Editing a nanobody against a Prevotellaceae adenylyltransferase

The target is a probable nicotinate-nucleotide adenylyltransferase from Prevotellaceae, possibly just one domain of it.

Target sequence: MKPSSTPPQTHHIGIFGGSFNPVHLGHIALAKQLLEQTYLEEIWFVVSPLNPFKKEACDLLDNEKRLELTRLSLENEPGLIVSDFEFHLPKPSYTYRTLCELSATYPDKDFTLIMGADNWLSFAHWDHHEDILCRYPIMVYPRPHHIVDPATLPPHVTLTNTPLYPFNSTDIRHCIRQGMPIRSMVKPEIEAKVVDYYRQLFQQQGQ

Starting nanobody: QVQLVESGGGLVQPGRSLRLSCAASGYIVEHGYLAWYRQAPGKQRELVASIILPDRINYADSVKGRFTISRDNGKNTVYLQMNSLKPEDTAVYYCNVKKGKWWGQGTQVTVSS

A model of the two together, with the target as the first chain:
Amino acid sequence: MKPSSTPPQTHHIGIFGGSFNPVHLGHIALAKQLLEQTYLEEIWFVVSPLNPFKKEACDLLDNEKRLELTRLSLENEPGLIVSDFEFHLPKPSYTYRTLCELSATYPDKDFTLIMGADNWLSFAHWDHHEDILCRYPIMVYPRPHHIVDPATLPPHVTLTNTPLYPFNSTDIRHCIRQGMPIRSMVKPEIEAKVVDYYRQLFQQQGQ
Amino acid sequence: QVQLVESGGGLVQPGRSLRLSCAASGYIVEHGYLAWYRQAPGKQRELVASIILPDRINYADSVKGRFTISRDNGKNTVYLQMNSLKPEDTAVYYCNVKKGKWWGQGTQVTVSS
């Protein structure tokens, strides 16, 4: 006999989009806390490809290298999944397009968009932001200097109770450029690769 | 540790109402997956209602229009309002949070004339 309960068929997936340039322990800690504290069953780290309409994307590591570093960082993290879904979409890839294509490809899954407080405060400038808000729940995580009042949020927009992390991907890239260590900023398993890839990138750009 | 304390069950006549409560500690109901399941004698446990957001609620077909799941974030409590009760609703009702992970002890609901 099976156990006495049957869980719902619908799966709740968080979409954590970003350049991940590189992925770091703050990204991973945030995602693990969201899995523990919320209704999300999985979180997909959807790596954003290089935007061909941006002029000079300084310091942006190649798409495949960012994907590799993210995959390696999540290798032993249950429920955290790296995705190259956006790599296969027509350019430019906007968040609304990505969410629509995800929903079409995975009709048995319900997607929740995860974004930082800085992105939420500028959300009204996003392409099709009203359509996103109408169709998808949004989880907003706190960011320094970006205050979100929970009382102002629509019912399906949630401000999470996740801690602030003391560094970002820009700090990591700056440390590498200055020859400073990045221990405790990235998974130990990718530390050497991160240093090597970004040093090569900086040399190619006119060290 | 997650703890769930259920209350509100009992014996009622058909057509009457009951309100079940599940007070949670160690798990924030505002952001969580919250559900009520029930198990009648000799049957498998089945989903009755689930909620993740105020506008994202699911009901079993057999209870739609009669039962309402809700939550009070300030009391960290999830509710099941059960109206128009039928003998077929007789079961042990279980609170569940985090989709099958943590369960209450169950509260008996008996609908009988």

The site centers on the target's Leu35 to Glu41, a helix end and the loop after it, with Pro137, Pro155, His156 and Thr158 nearby. Numbering is sequential along each chain, with no antibody scheme. All structures and binding outcomes here are computed, not measured. Edited residues are always the nanobody's, and the starting sequence is the first working design.

1. The first mutant changes isoleucine 52 to asparagine and leucine 53 to phenylalanine, in CDR2. Both old residues rest on the target's Tyr39, with Ile52 also meeting His12, and Leu53 meeting Pro137 and His156. The mutant is predicted to stick far worse than the working design. It has no reliable placement, so added polarity or added bulk could be responsible.

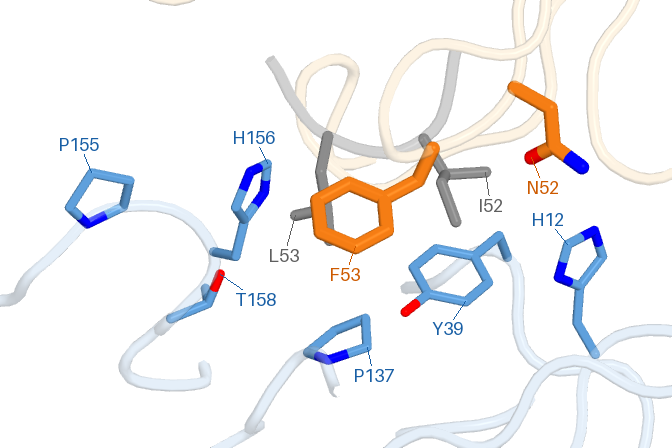
Asn52 and Phe53 near target Tyr39 and Pro137, with old side chains gray, new ones orange and target residues blue. Throughout, dashed lines are the polar contacts of just the one model drawn; some don't hold up in repeat predictions, and the text doesn't count them.

2. Glycine 32 goes to serine in CDR1, and aspartate 55 to leucine in CDR2. Gly32 grazes the target's Thr38 and Tyr39, while Asp55 hydrogen-bonds to His156. This variant is expected to gain affinity, and both edits enter the working design. Leu55 trades the hydrogen bond for contact with Pro155, a plausible nonpolar match. Ser32 touches only lightly, and the nanobody's Tyr27 gains a hydrogen bond to the target's Glu36 backbone. Either edit could account for the gain.

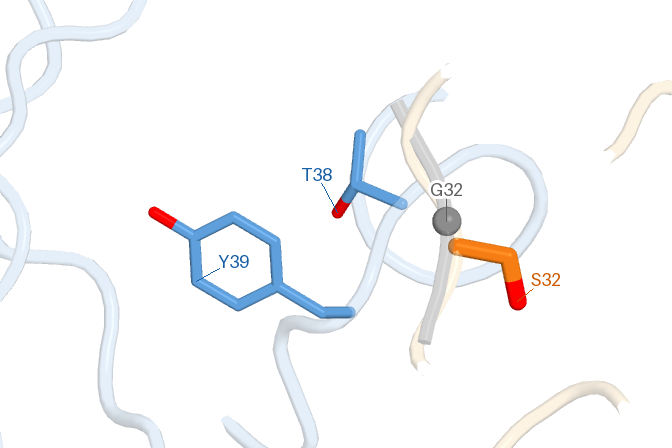
Glycine 32 to serine, beside target Thr38 and Tyr39.

3. In CDR1, histidine 31 becomes asparagine and tyrosine 33 becomes isoleucine. His31 lies against the target's Thr38 and Thr158 and shares a backbone hydrogen bond with Tyr39, which Tyr33 also touches. The variant probably binds far less strongly. The Thr158 contact goes, and the nanobody's Leu53 loses Tyr39 while its Arg56 loses a bond to the Arg135 backbone. Smaller side chains may support the neighboring loop less well.

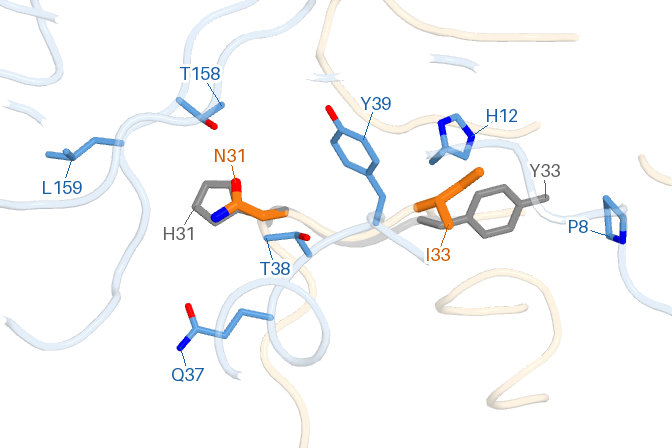
Asn31 and Ile33, with target Thr38, Tyr39 and Thr158.

4. The binder is changed by histidine 31 to isoleucine and serine 32 back to glycine. His31 spans the target's Thr38 and Thr158, and Ser32 brushes Gln37 through Tyr39. What follows is a large predicted impairment of binding. No dependable complex emerges. The starting design accommodates glycine here, which casts suspicion on the branched, nonpolar isoleucine without isolating it.

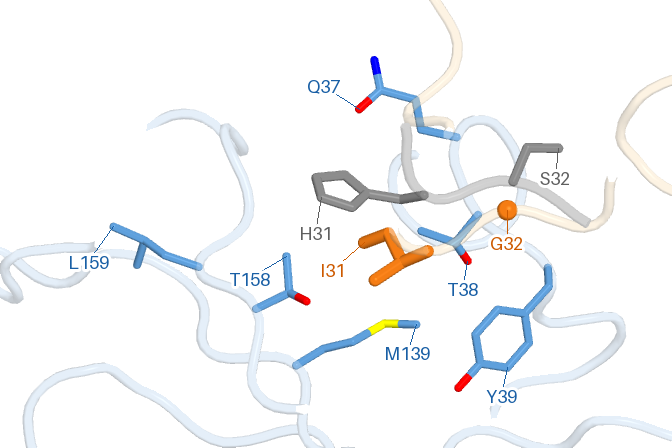
Ile31 and Gly32, with target Thr38, Tyr39 and Thr158.

5. Next come tyrosine 27 to phenylalanine in CDR1 and arginine 56 to aspartate in CDR2. Tyr27 hydrogen-bonds to the target's Glu36 backbone, and Arg56 bonds to the Arg135 backbone while leaning on Pro137. So here's the deal: this mutant is modelled to bind far worse. Its position is uncertain, but losing a hydroxyl and reversing a charge could each remove a backbone bond.

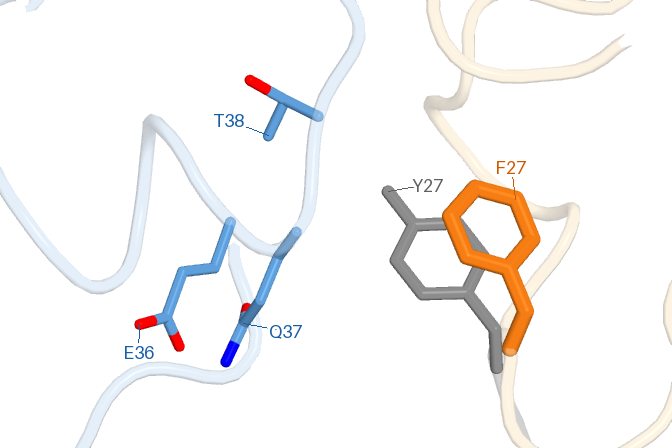
Tyrosine 27 to phenylalanine, overlaid on the earlier pose by target Glu36.

6. Arginine 56 becomes serine, and glycine 100 in CDR3 becomes asparagine. Arg56 reaches the target's Arg135 and Pro137, whereas Gly100 has no lasting partner. The predicted effect on binding, judged against the working design, is a large reduction. Neither new residue holds on, and the nanobody shifts, with Leu55 taking over Tyr39 and Pro137 as Tyr33 and Leu53 give up those contacts. Serine may be too short to anchor this edge.

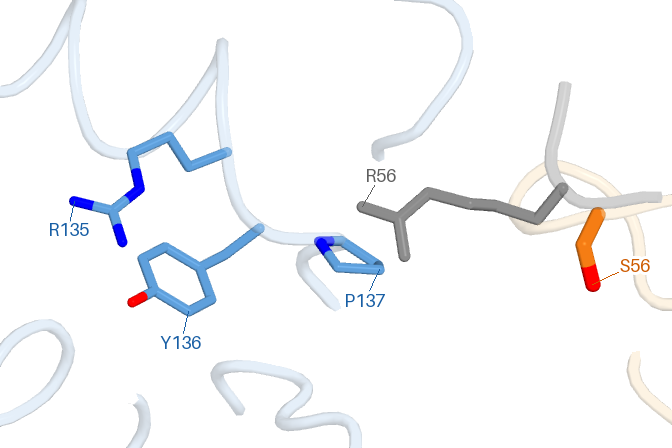
Arginine 56 to serine, by target Arg135 and Pro137.

7. Tyrosine 27 goes to asparagine, and lysine 99 in CDR3 to serine. Tyr27 bonds to the target's Glu36 backbone, while Lys99 touches Pro8 and forms a salt bridge with Glu41. The binder bearing these edits is predicted to stick far worse. It cannot be placed with confidence. Both replacements have less reach, and serine has no charge to offer Glu41.

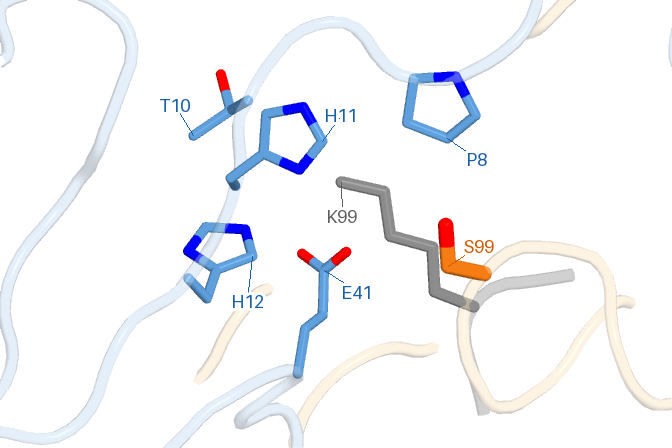
Lysine 99 to serine, overlaid on the earlier pose by target Pro8 and Glu41.

8. This mutant takes histidine 31 to glutamine and lysine 98, in CDR3, to arginine. His31 touches the target's Thr38, Tyr39 and Thr158, and Lys98 hydrogen-bonds to the backbones of Leu35, Thr38 and Leu40. The variant is expected to lose affinity. Gln31 swaps Thr158 for a bond to the Leu159 backbone. Arg98 keeps Leu35 and gains Glu36, salt bridge included, but drops Thr38 and Leu40. Lysine's compact tip may fit that cluster of backbone oxygens better.

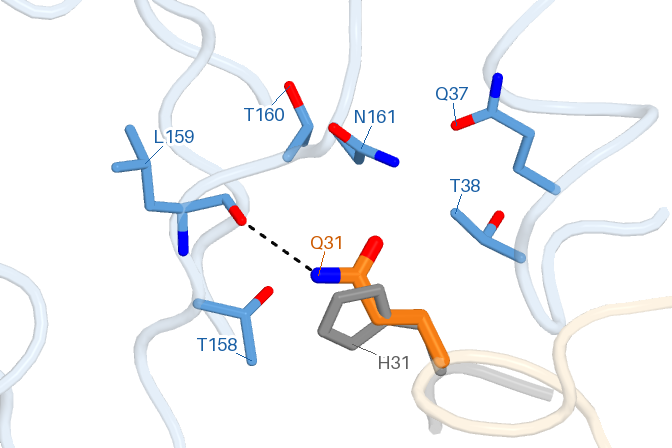
Histidine 31 to glutamine, with target Thr38, Thr158 and Leu159.

9. Leucine 53 becomes tyrosine and leucine 55 becomes methionine. Leu53 sits against the target's Tyr39, Pro137 and His156, and Leu55 against Pro155. The variant probably binds much less strongly. The nanobody moves, leaving Tyr53 just skimming Tyr39 and Met55 without a stable partner, while Tyr33 and Arg56 also lose contacts. An aromatic ring may be too large for leucine's place.

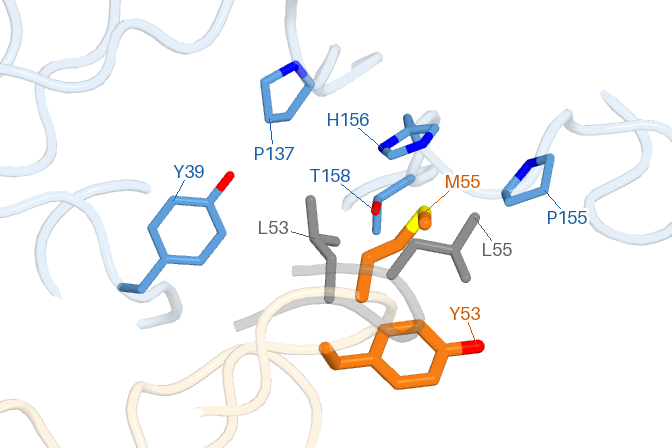
Tyr53 and Met55, with target Tyr39, Pro137 and Pro155.

10. The binder is changed by tyrosine 27 to phenylalanine and leucine 53 to glutamine. The old residues hold the target's Glu36 backbone and its Tyr39, Pro137 and His156 patch, respectively. The computed result is a severe impairment of binding, with no trustworthy arrangement. The lost hydroxyl could matter, as could a polar amide among those rings.

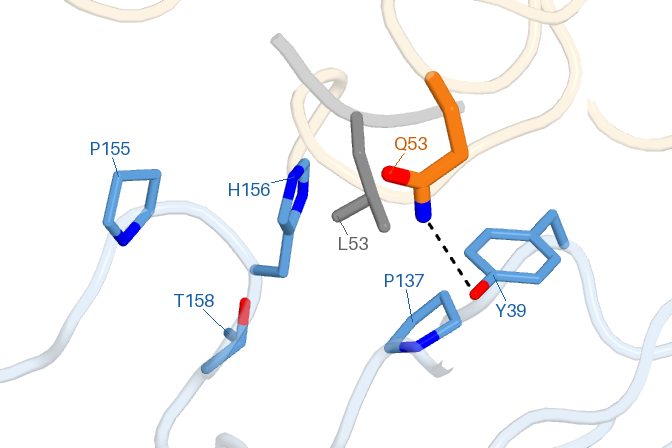
Leucine 53 to glutamine, by target Tyr39, Pro137 and His156.

11. Arginine 56 and lysine 98 both go to phenylalanine. Arg56 bonds to the target's backbone at Arg135, and Lys98 at Leu35, Thr38 and Leu40. Here's the deal with this variant: its predicted binding is far worse. The model settles on no convincing complex, plausibly because phenylalanine's ring cannot donate those hydrogen bonds.

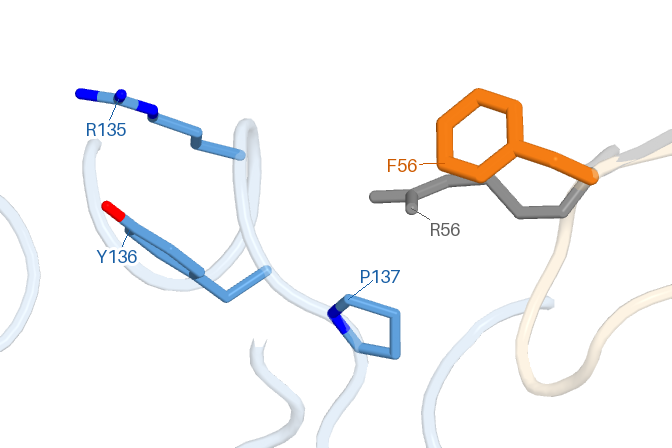
Arginine 56 to phenylalanine, overlaid on the earlier pose by target Arg135 and Pro137.

12. The same backbone-bonding pair changes again, arginine 56 to aspartate and lysine 98 to leucine. The effect on modelled binding is a steep reduction, and the docking is unresolved. Aspartate may repel a backbone oxygen, and leucine offers nothing polar to the target's helix end.

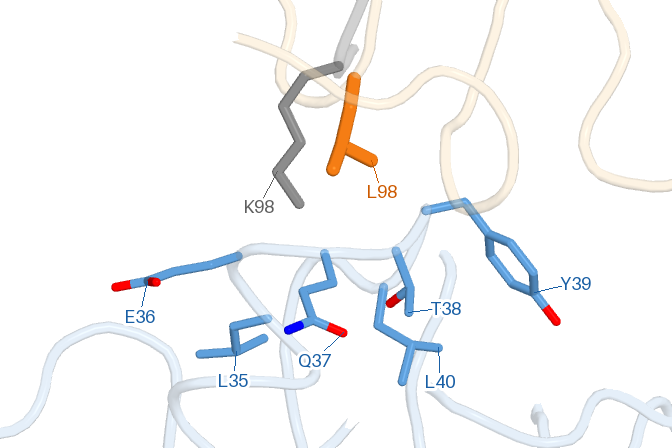
Lysine 98 to leucine, overlaid on the earlier pose by target Leu35, Thr38 and Leu40.

13. Histidine 31 goes to glutamine, and lysine 101 in CDR3 to arginine. His31 meets the target's Thr38, Tyr39 and Thr158, while Lys101 makes no persistent contact. This binder is predicted to stick better, and both edits join the working design. Gln31 keeps Thr38 and Tyr39 and again bonds to the Leu159 backbone, while Arg101 forms a salt bridge with Glu36. Since mutant 8 shares Gln31, position 101 looks like the better place for arginine, reaching Glu36 while sparing Lys98. Glutamine's own contribution remains unknown.

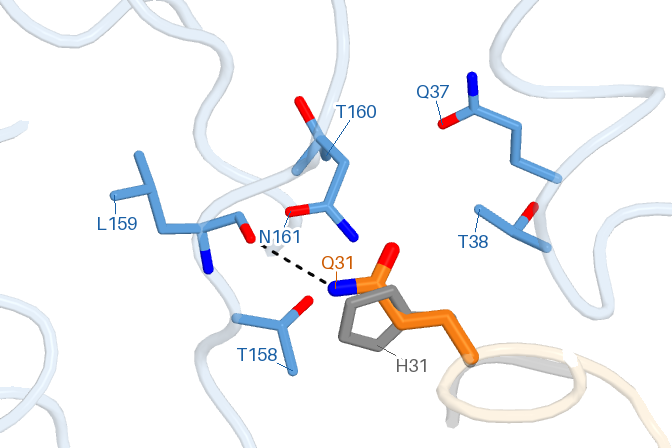
Histidine 31 to glutamine, with target Thr38 and Leu159.

14. Serine 32 becomes proline and leucine 55 becomes tyrosine. Ser32 lightly touches the target's Gln37 through Tyr39, and Leu55 rests on Pro155. The variant is expected to lose much of its affinity. No firm placement appears. Proline might distort the backbone beside Gln31, or tyrosine might crowd Pro155.

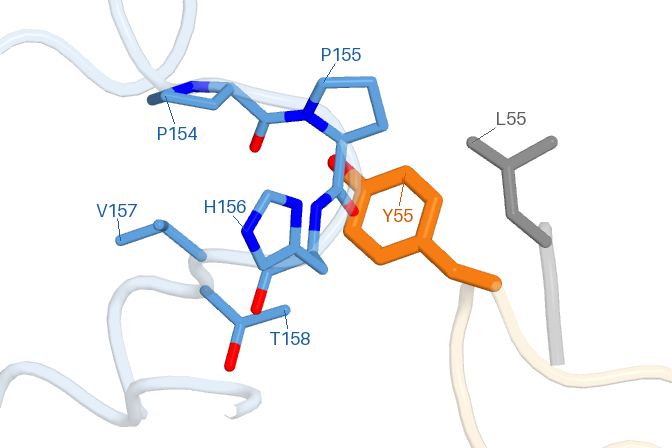
Leucine 55 to tyrosine, overlaid on the earlier pose by target Pro155 and His156.

15. Serine 32 goes to tyrosine and glycine 100 to alanine. Ser32 skirts the target's Gln37 through Tyr39, and Gly100 has no regular contact. This mutant probably binds far less strongly. Its orientation is undetermined, so contacts cannot explain the loss, though tyrosine may lack room and CDR3 may need glycine's flexibility.

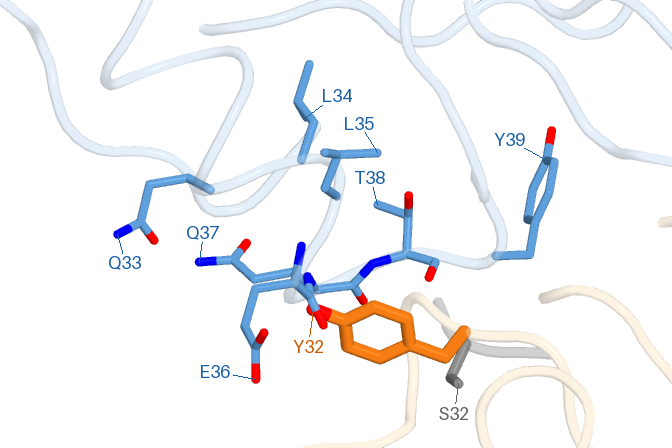
Serine 32 to tyrosine, overlaid on the earlier pose by target Gln37, Thr38 and Tyr39.

The best design overall is mutant 13, carrying Gln31, Ser32, Leu55 and Arg101. Its predicted binding improves on the start, and its interface is modelled confidently. The framework takes part too, with Arg45, Tyr94 and Trp103 touching the target's N-terminal tail.

Final nanobody: QVQLVESGGGLVQPGRSLRLSCAASGYIVEQSYLAWYRQAPGKQRELVASIILPLRINYADSVKGRFTISRDNGKNTVYLQMNSLKPEDTAVYYCNVKKGRWWGQGTQVTVSS

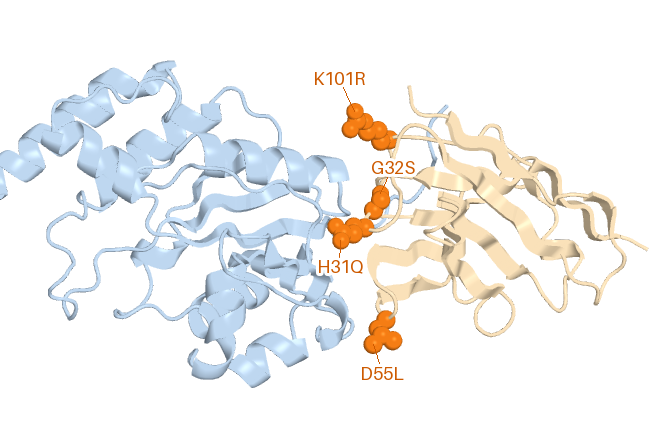
The final complex, with the target pale blue, the nanobody pale orange and side chains that differ from the start as orange spheres.

What does this target want? Every edit came paired, so these preferences are inferences. The predictions favor Tyr33, Ile52 and Leu53 gathered around the target's Tyr39, with Leu55 on Pro155 and Arg56 along Pro137. They favor hydrogen-bond donors facing the target's backbone: Lys98 at the helix end, Tyr27 at Glu36 and Gln31 at Leu159. Positive charges suit the glutamates, Lys99 for Glu41 and Arg101 for Glu36.

The predictions also favor a small residue at 32 and keeping Gly100. They argue against aromatic or polar replacements for Leu53, shortening residues 27, 56 or 99, and replacing Lys98, even with arginine.